# Substitutions in a minibinder against a YCII-related protein

The target was a YCII-related domain-containing protein from Hyphomicrobiales.

Target sequence: MYVILLRFSSNKQAASSHMAGHNEWIRTGVADGVFLVVGSLQPQQGGAIIARGESREAIEQRVASDPFVREDVVRPEILEMSVNVVADSMAFLTENQAA

Starting binder: GFSEEEIESLSDEEFEELLEIEYAMQSGLLEIQIEQRGGEISEEEEEEIYEEHERIKEDVLEYAEENPEVTKVELLRRYQDRFQAVMRELRRRQ

In silico complex, binder last:
């Protein structure tokens, strides 16, 4: 499971030019069942994503395909998190650890 | 990320550009959330939510003109709080 931080970078003024591609990238990650939570870091620190269901290599490739990452609008940091305890409603998070 | 010092050092034009970036990102997130809720809210309710979101940027800029002592950091906080209220309203309609 991953915590992905997308912090604003030196080319953040280009965000409007790449916003449509970035939003489509988010939509794809959500539709694929990989992005579980997408949110904004406060105050104006960029975005954050909670993701699961892929290898470290696969999630790195997915994050690298974000137009915001490619154009240095954001700089990614991928924190890998081992799932130890979950609330009952989140039991599905433990089913994919062996995959 | 932006420090409070960096935000306060923005020109008025640069600050409006930051708001446009935030608005565009929020519009994308709002659209994704509405699609996930498909069929649970009416087309009229969707339109109301989009209209409320569209008003937020304009309202913040008007508030800034009427309250020149308000800091850019506080204006951004107001903007984010208003957007979170829109997202809560969308979730409540389930």

Every structure and binding effect described here was computed, not measured.

## Mutant 1

Given Y to E at position 50, the model expected essentially unaltered binding. This helix 3 position made no steady target contact with either side chain. Small shifts elsewhere, such as binder L18 meeting target Q44, brought no net benefit, so the starting binder remained the working design.

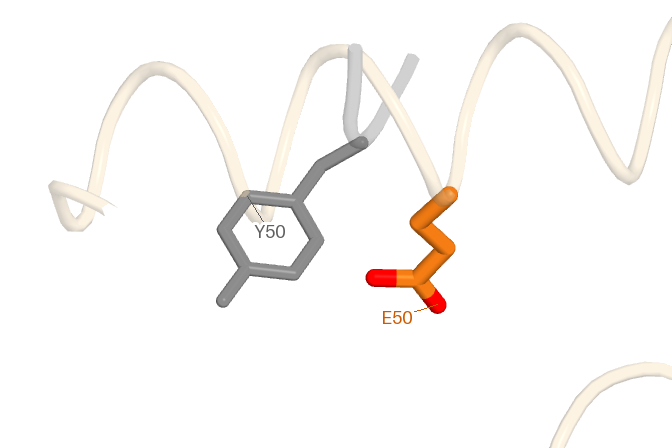
Y to E at position 50, with the old binder overlaid on the new pose and no target residue close enough to draw (in close-ups, old side chains are gray, new ones orange and target residues blue). Here and below, any dashes link polar atoms that lie close in one sampled model; the text follows the consensus of the predictions, so the two can differ.

## Mutant 2

Bottom line on G to Y at position 1, A to I at 24 and Q to M at 36: poorer predicted binding. Binder G1 had grazed target F8, Q44 and Q45, while binder A24 rested against target M19. Larger side chains may have crowded these spots, but the mutant could not be placed reliably and was dropped.

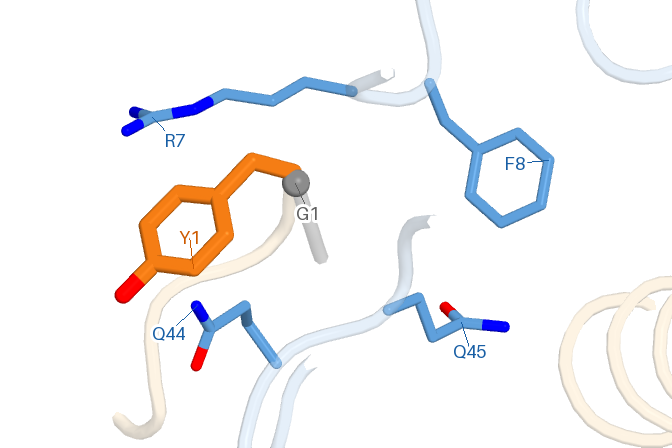
G to Y at position 1, with target R7, F8, Q44 and Q45.

## Mutant 3

Where Q to A at position 36 and R to Y at 77 were made, predicted affinity was roughly preserved. Binder Q36 had only brushed target V30, and binder R77 had no steady partner, so there was little to lose. The mutant's pose was uncertain, however, and the working design stayed.

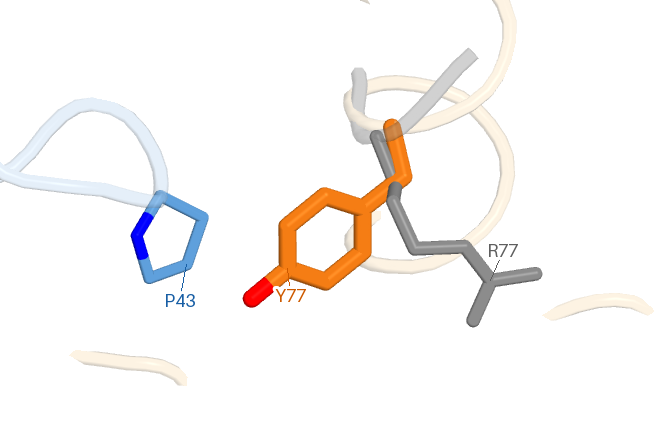
R to Y at position 77, with target P43.

## Mutant 4

Change: G to D at position 1, F to K at 2 and R to Y at 77. Predicted hold on the target: tighter. Binder position 2 gave up its packing against target K12 and its backbone hydrogen bond to Q45, and neither new N-terminal residue made steady contact. In exchange, binder Y77 in helix 4 lay against target Q42 and P43. Binder I7 also reached target P43, while binder L18 and E22 engaged target Q44.

Aromatic rings pack well on proline, but Y77 had brought no gain in mutant 3, so it could not take sole credit. All three substitutions entered the working design.

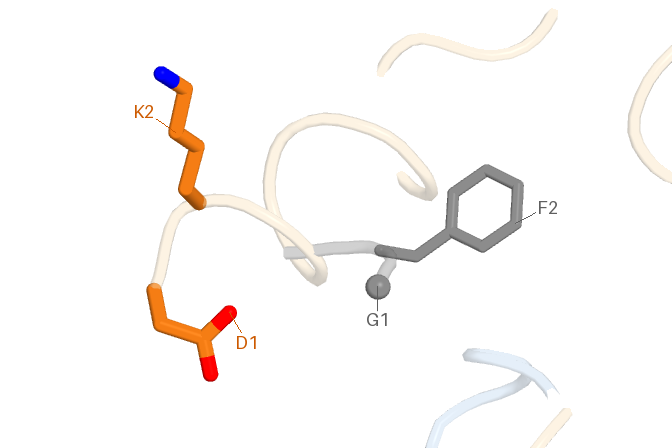
F to K at position 2 and G to D at 1, with the old binder overlaid on the new pose and no target residue close enough to draw.

## Mutant 5

Let's talk about E to K at position 22, M to S at 25 and E to P at 31. They badly hurt predicted binding, leaving no trustworthy pose. Binder E22 had hydrogen-bonded to target Q44, and binder M25 had covered target F8 and M19. Lysine cannot accept that bond, serine offers little nonpolar surface, and proline could distort helix 2. Any of these might explain the loss.

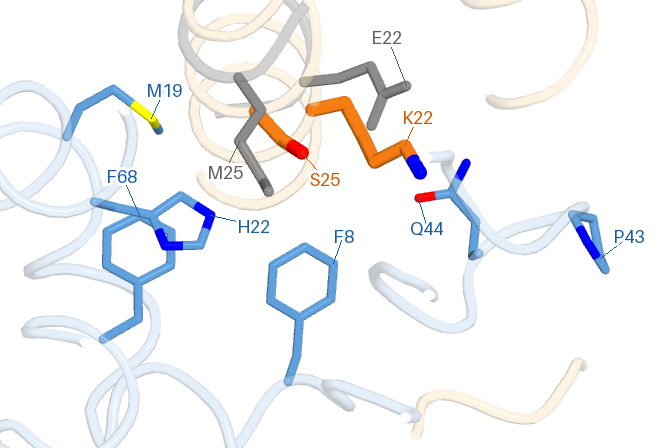
M to S at position 25 and E to K at 22, with target F8, M19, Q44 and neighbours.

## Mutant 6

Given S to L at position 3 and V to F at 73, the model expected diminished binding. Binder S3 had sat against target Q45, while binder V73 had no steady contact. Added bulk may have interfered, though the pose was too uncertain to tell.

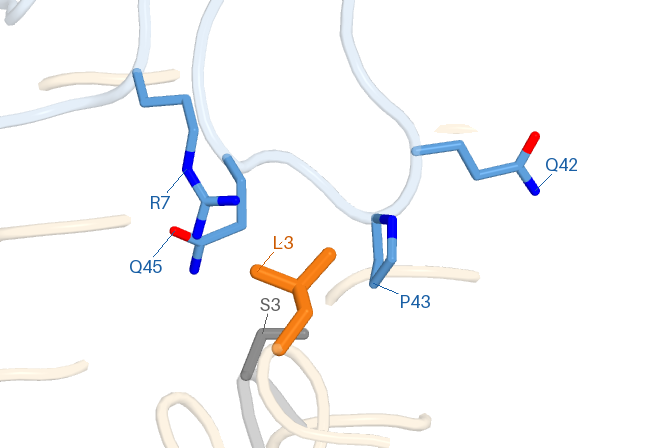
S to L at position 3, with target R7, Q42, P43 and Q45.

## Mutant 7

Bottom line on A to H at position 24, E to Y at 31 and Q to E at 36: much poorer predicted binding. The original helix 2 residues had lightly touched target S16 and M19, R27, and V30, respectively. No dependable pose emerged. Histidine may have been too large, or losing an acid near target R27 may have mattered.

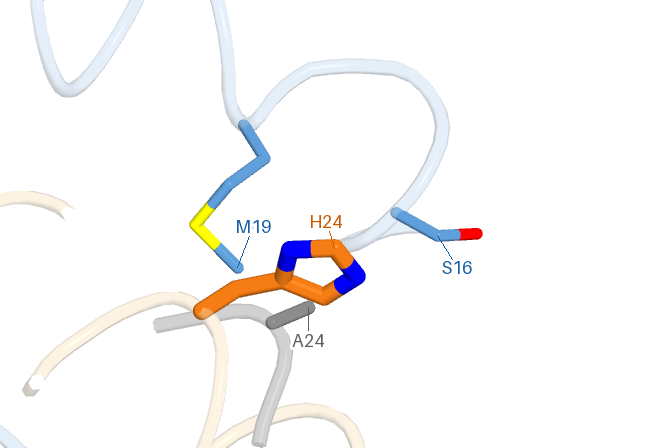
A to H at position 24, with target S16 and M19.

## Mutant 8

Where E to D at position 45 was made, predicted affinity climbed sharply. Neither acid, on binder helix 3, steadily touched the target, so direct contacts did not explain the gain. Elsewhere, binder I21 settled against target Q44 and binder L76 against target P43, while binder Y77 and Q80 lost their packing on target Q42. This mutant became the working design.

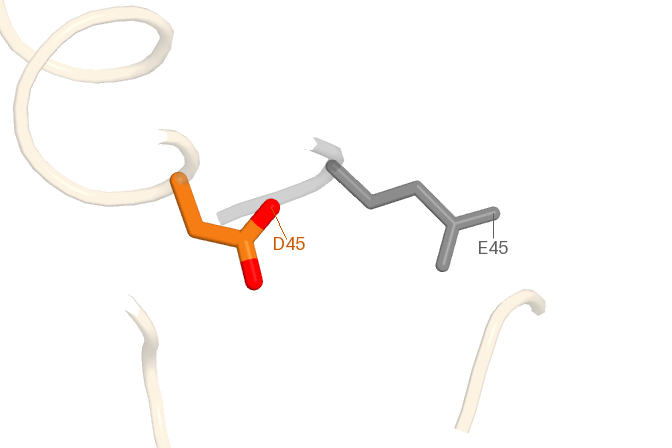
E to D at position 45, with the old binder overlaid on the new pose and no target residue close enough to draw.

## Mutant 9

Change: S to N at position 3, E to N at 17 and I to V at 21. Predicted hold on the target: far looser. Binder N3 gained a hydrogen bond to the backbone of target P43, and position 17 still only skimmed target Q13. Binder I21 had packed against target K12 and Q44, whereas the shorter valine met A15 instead. That lost reach was a plausible cause, though it was not tested alone.

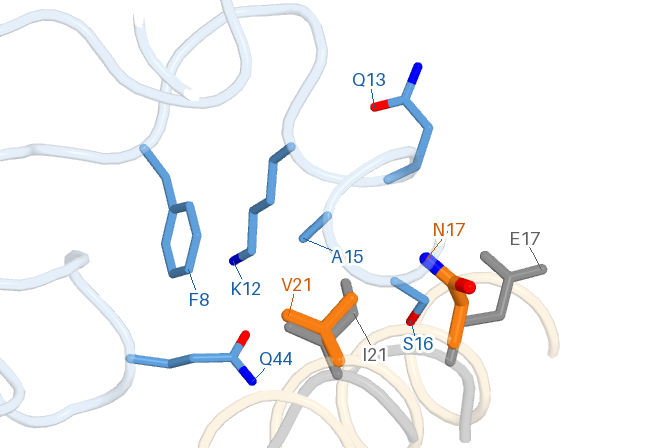
I to V at position 21 and E to N at 17, with target K12, Q13, A15, Q44 and neighbours.

## Mutant 10

Let's talk about Q to A at position 36. It left predicted binding about the same. Only a glancing contact with target V30 disappeared, suggesting that the glutamine contributed little. The working design kept Q36.

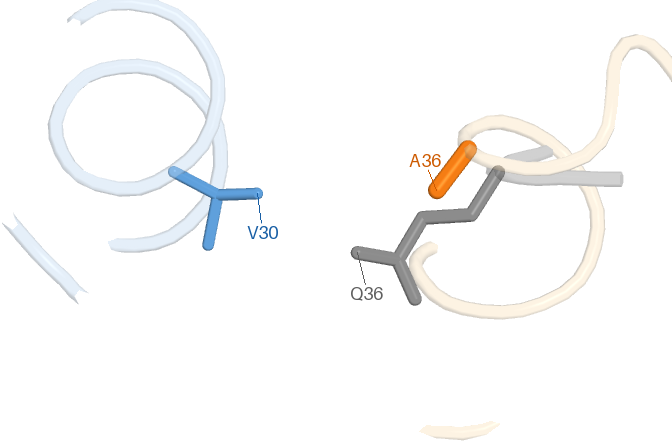
Q to A at position 36, with target V30.

## Mutant 11

Given Q to R at position 26, E to M at 35 and Y to T at 77, the model expected greatly diminished binding and found no reliable pose. Binder Q26 had only grazed target S40. The likelier costs were removing binder E35's salt bridge to target R27 and taking the binder's tyrosine ring off target P43.

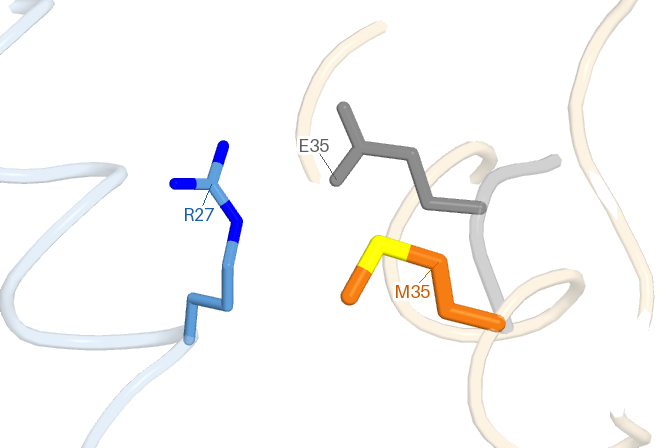
E to M at position 35, with target R27.

## Mutant 12

Bottom line on E to V at position 22: much poorer predicted binding. Valine still touched target Q44 but could not hydrogen-bond to its amide as glutamate had. Binder L18 and I21 also lost hold of target Q44, with I21 shifting toward target F8 and A15. This lone substitution suggested that E22 helped organize the contacts around it.

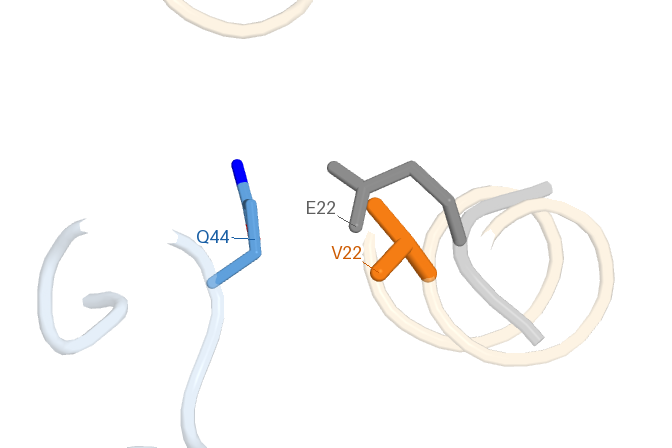
E to V at position 22, with target Q44.

## Mutant 13

Where L to N at position 18, M to N at 25 and I to F at 32 were made, predicted affinity fell steeply. These helix 2 residues had packed against target Q44, the F8/M19 patch, and N23/I26/R27, respectively. Asparagine is a poor replacement for nonpolar packing, and phenylalanine may not have fitted, but the pose was too doubtful to confirm either idea.

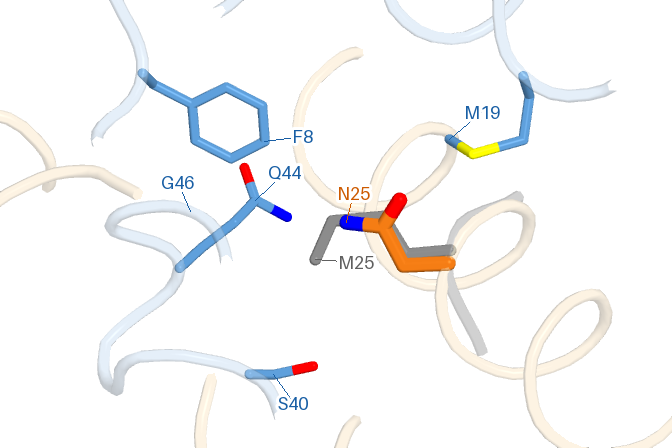
M to N at position 25, overlaid on the earlier design's pose, with target F8, M19, S40, Q44 and G46.

## Mutant 14

Change: E to L at position 22 and A to E at 24. Predicted hold on the target: far looser. Binder E24 gained a hydrogen bond to target S16 and packed against M19, while binder L22 touched target F8 and Q44. Yet the hydrogen bond from position 22 was gone, and binder L18 and I21 again left target Q44. The resemblance to mutant 12 pointed to losing E22 as the problem.

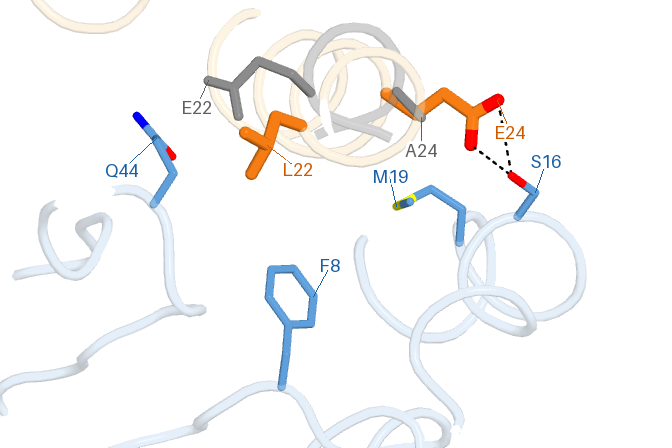
A to E at position 24 and E to L at 22, with target F8, S16, M19 and Q44.

## Mutant 15

Let's talk about L to M at position 18 and E to K at 40. They helped predicted binding. Binder M18 kept leucine's packing and backbone hydrogen bond to target Q44, and binder V73 newly reached target P43. Binder position 40, in a loop, made no steady contact before or after. Flexible methionine may have fitted better, but the two effects were not separated. Both substitutions joined the working design.

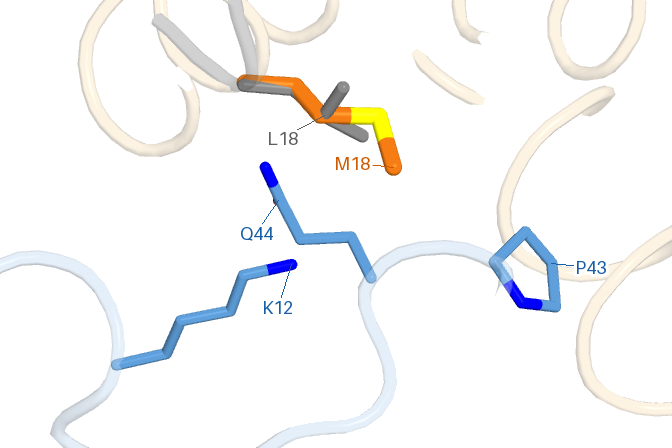
L to M at position 18, with target K12, P43 and Q44.

## Mutant 16

Given M to L at position 18 and S to P at 27, the model expected greatly diminished binding. Binder L18 retained the contacts with target Q44, and position 27 had no steady partner either way. However, binder I21, M25 and V73 lost their packing on target Q44, F8 and P43, respectively. Since earlier working designs had tolerated leucine, proline disrupting helix 2 was the stronger suspect.

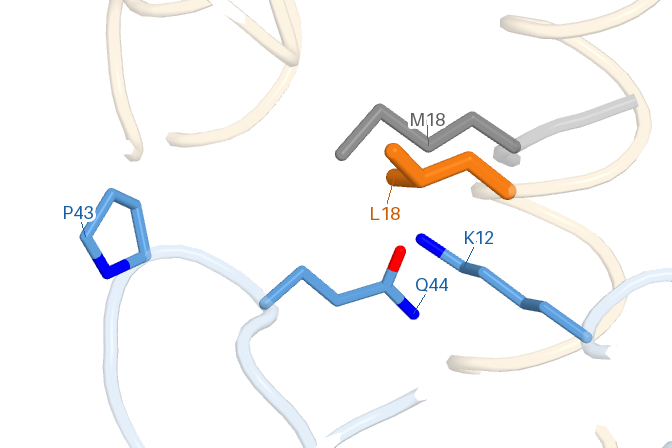
M to L at position 18, with target K12, P43 and Q44.

## Mutant 17

Bottom line on I to V at position 7 and M to R at 18: much poorer predicted binding. The shorter binder V7 no longer reached target P43. Binder R18 hydrogen-bonded to target Q45 and the Q44 backbone, but brought a positive charge close to target K12. Binder I21 and E22 also lost their contacts with target Q44. Repulsion and lost packing may have outweighed the new bonds.

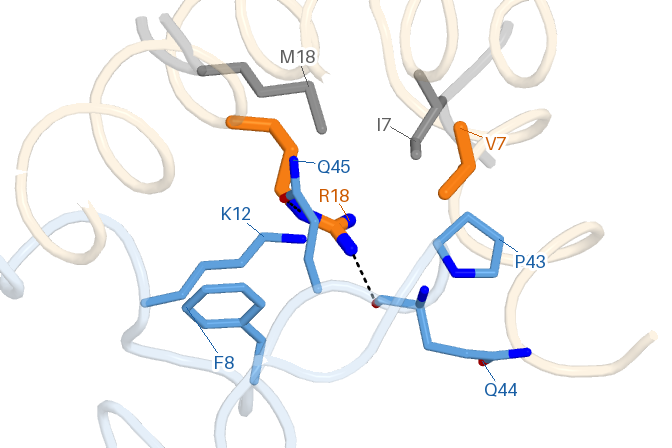
M to R at position 18 and I to V at 7, with target F8, K12, P43, Q44 and Q45.

## What the predictions favor

The best design was mutant 15, with a confidently modelled interface and far better predicted binding than the start. It carried G to D at position 1, F to K at 2, L to M at 18, E to K at 40, E to D at 45 and R to Y at 77.

Final binder: DKSEEEIESLSDEEFEEMLEIEYAMQSGLLEIQIEQRGGKISEEDEEEIYEEHERIKEDVLEYAEENPEVTKVELLYRYQDRFQAVMRELRRRQ

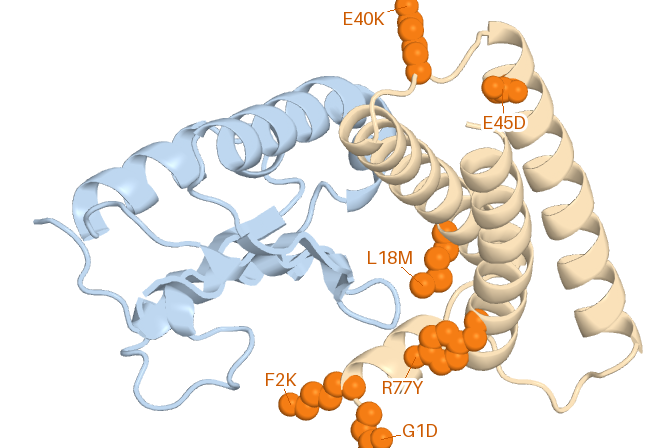
The final complex, with the target pale blue, the binder pale orange and side chains that differ from the start as orange spheres.

The predictions favor a binder that surrounds the target's Q42–Q44 loop. Target P43 took nonpolar packing from binder I7, V73, L76 and Y77, and target Q42 a hydrogen bond from binder Q80. Target Q44 took packing from binder M18 and I21 and, best supported by a single substitution, a hydrogen bond from binder E22.

Along helix 2, the favored pattern was nonpolar M25 against target F8 and M19, I32 against target N23, I26 and R27, and acidic E31 and E35 paired with target R27. Away from the interface, the model preferred aspartate at binder position 45 for unclear reasons.

The predictions argue against nonpolar replacements for binder E22. More tentatively, since these came in combinations, they also disfavor prolines in helix 2, shorter side chains at binder positions 7, 21 and 25, larger ones at 24, and positive charge beside target K12.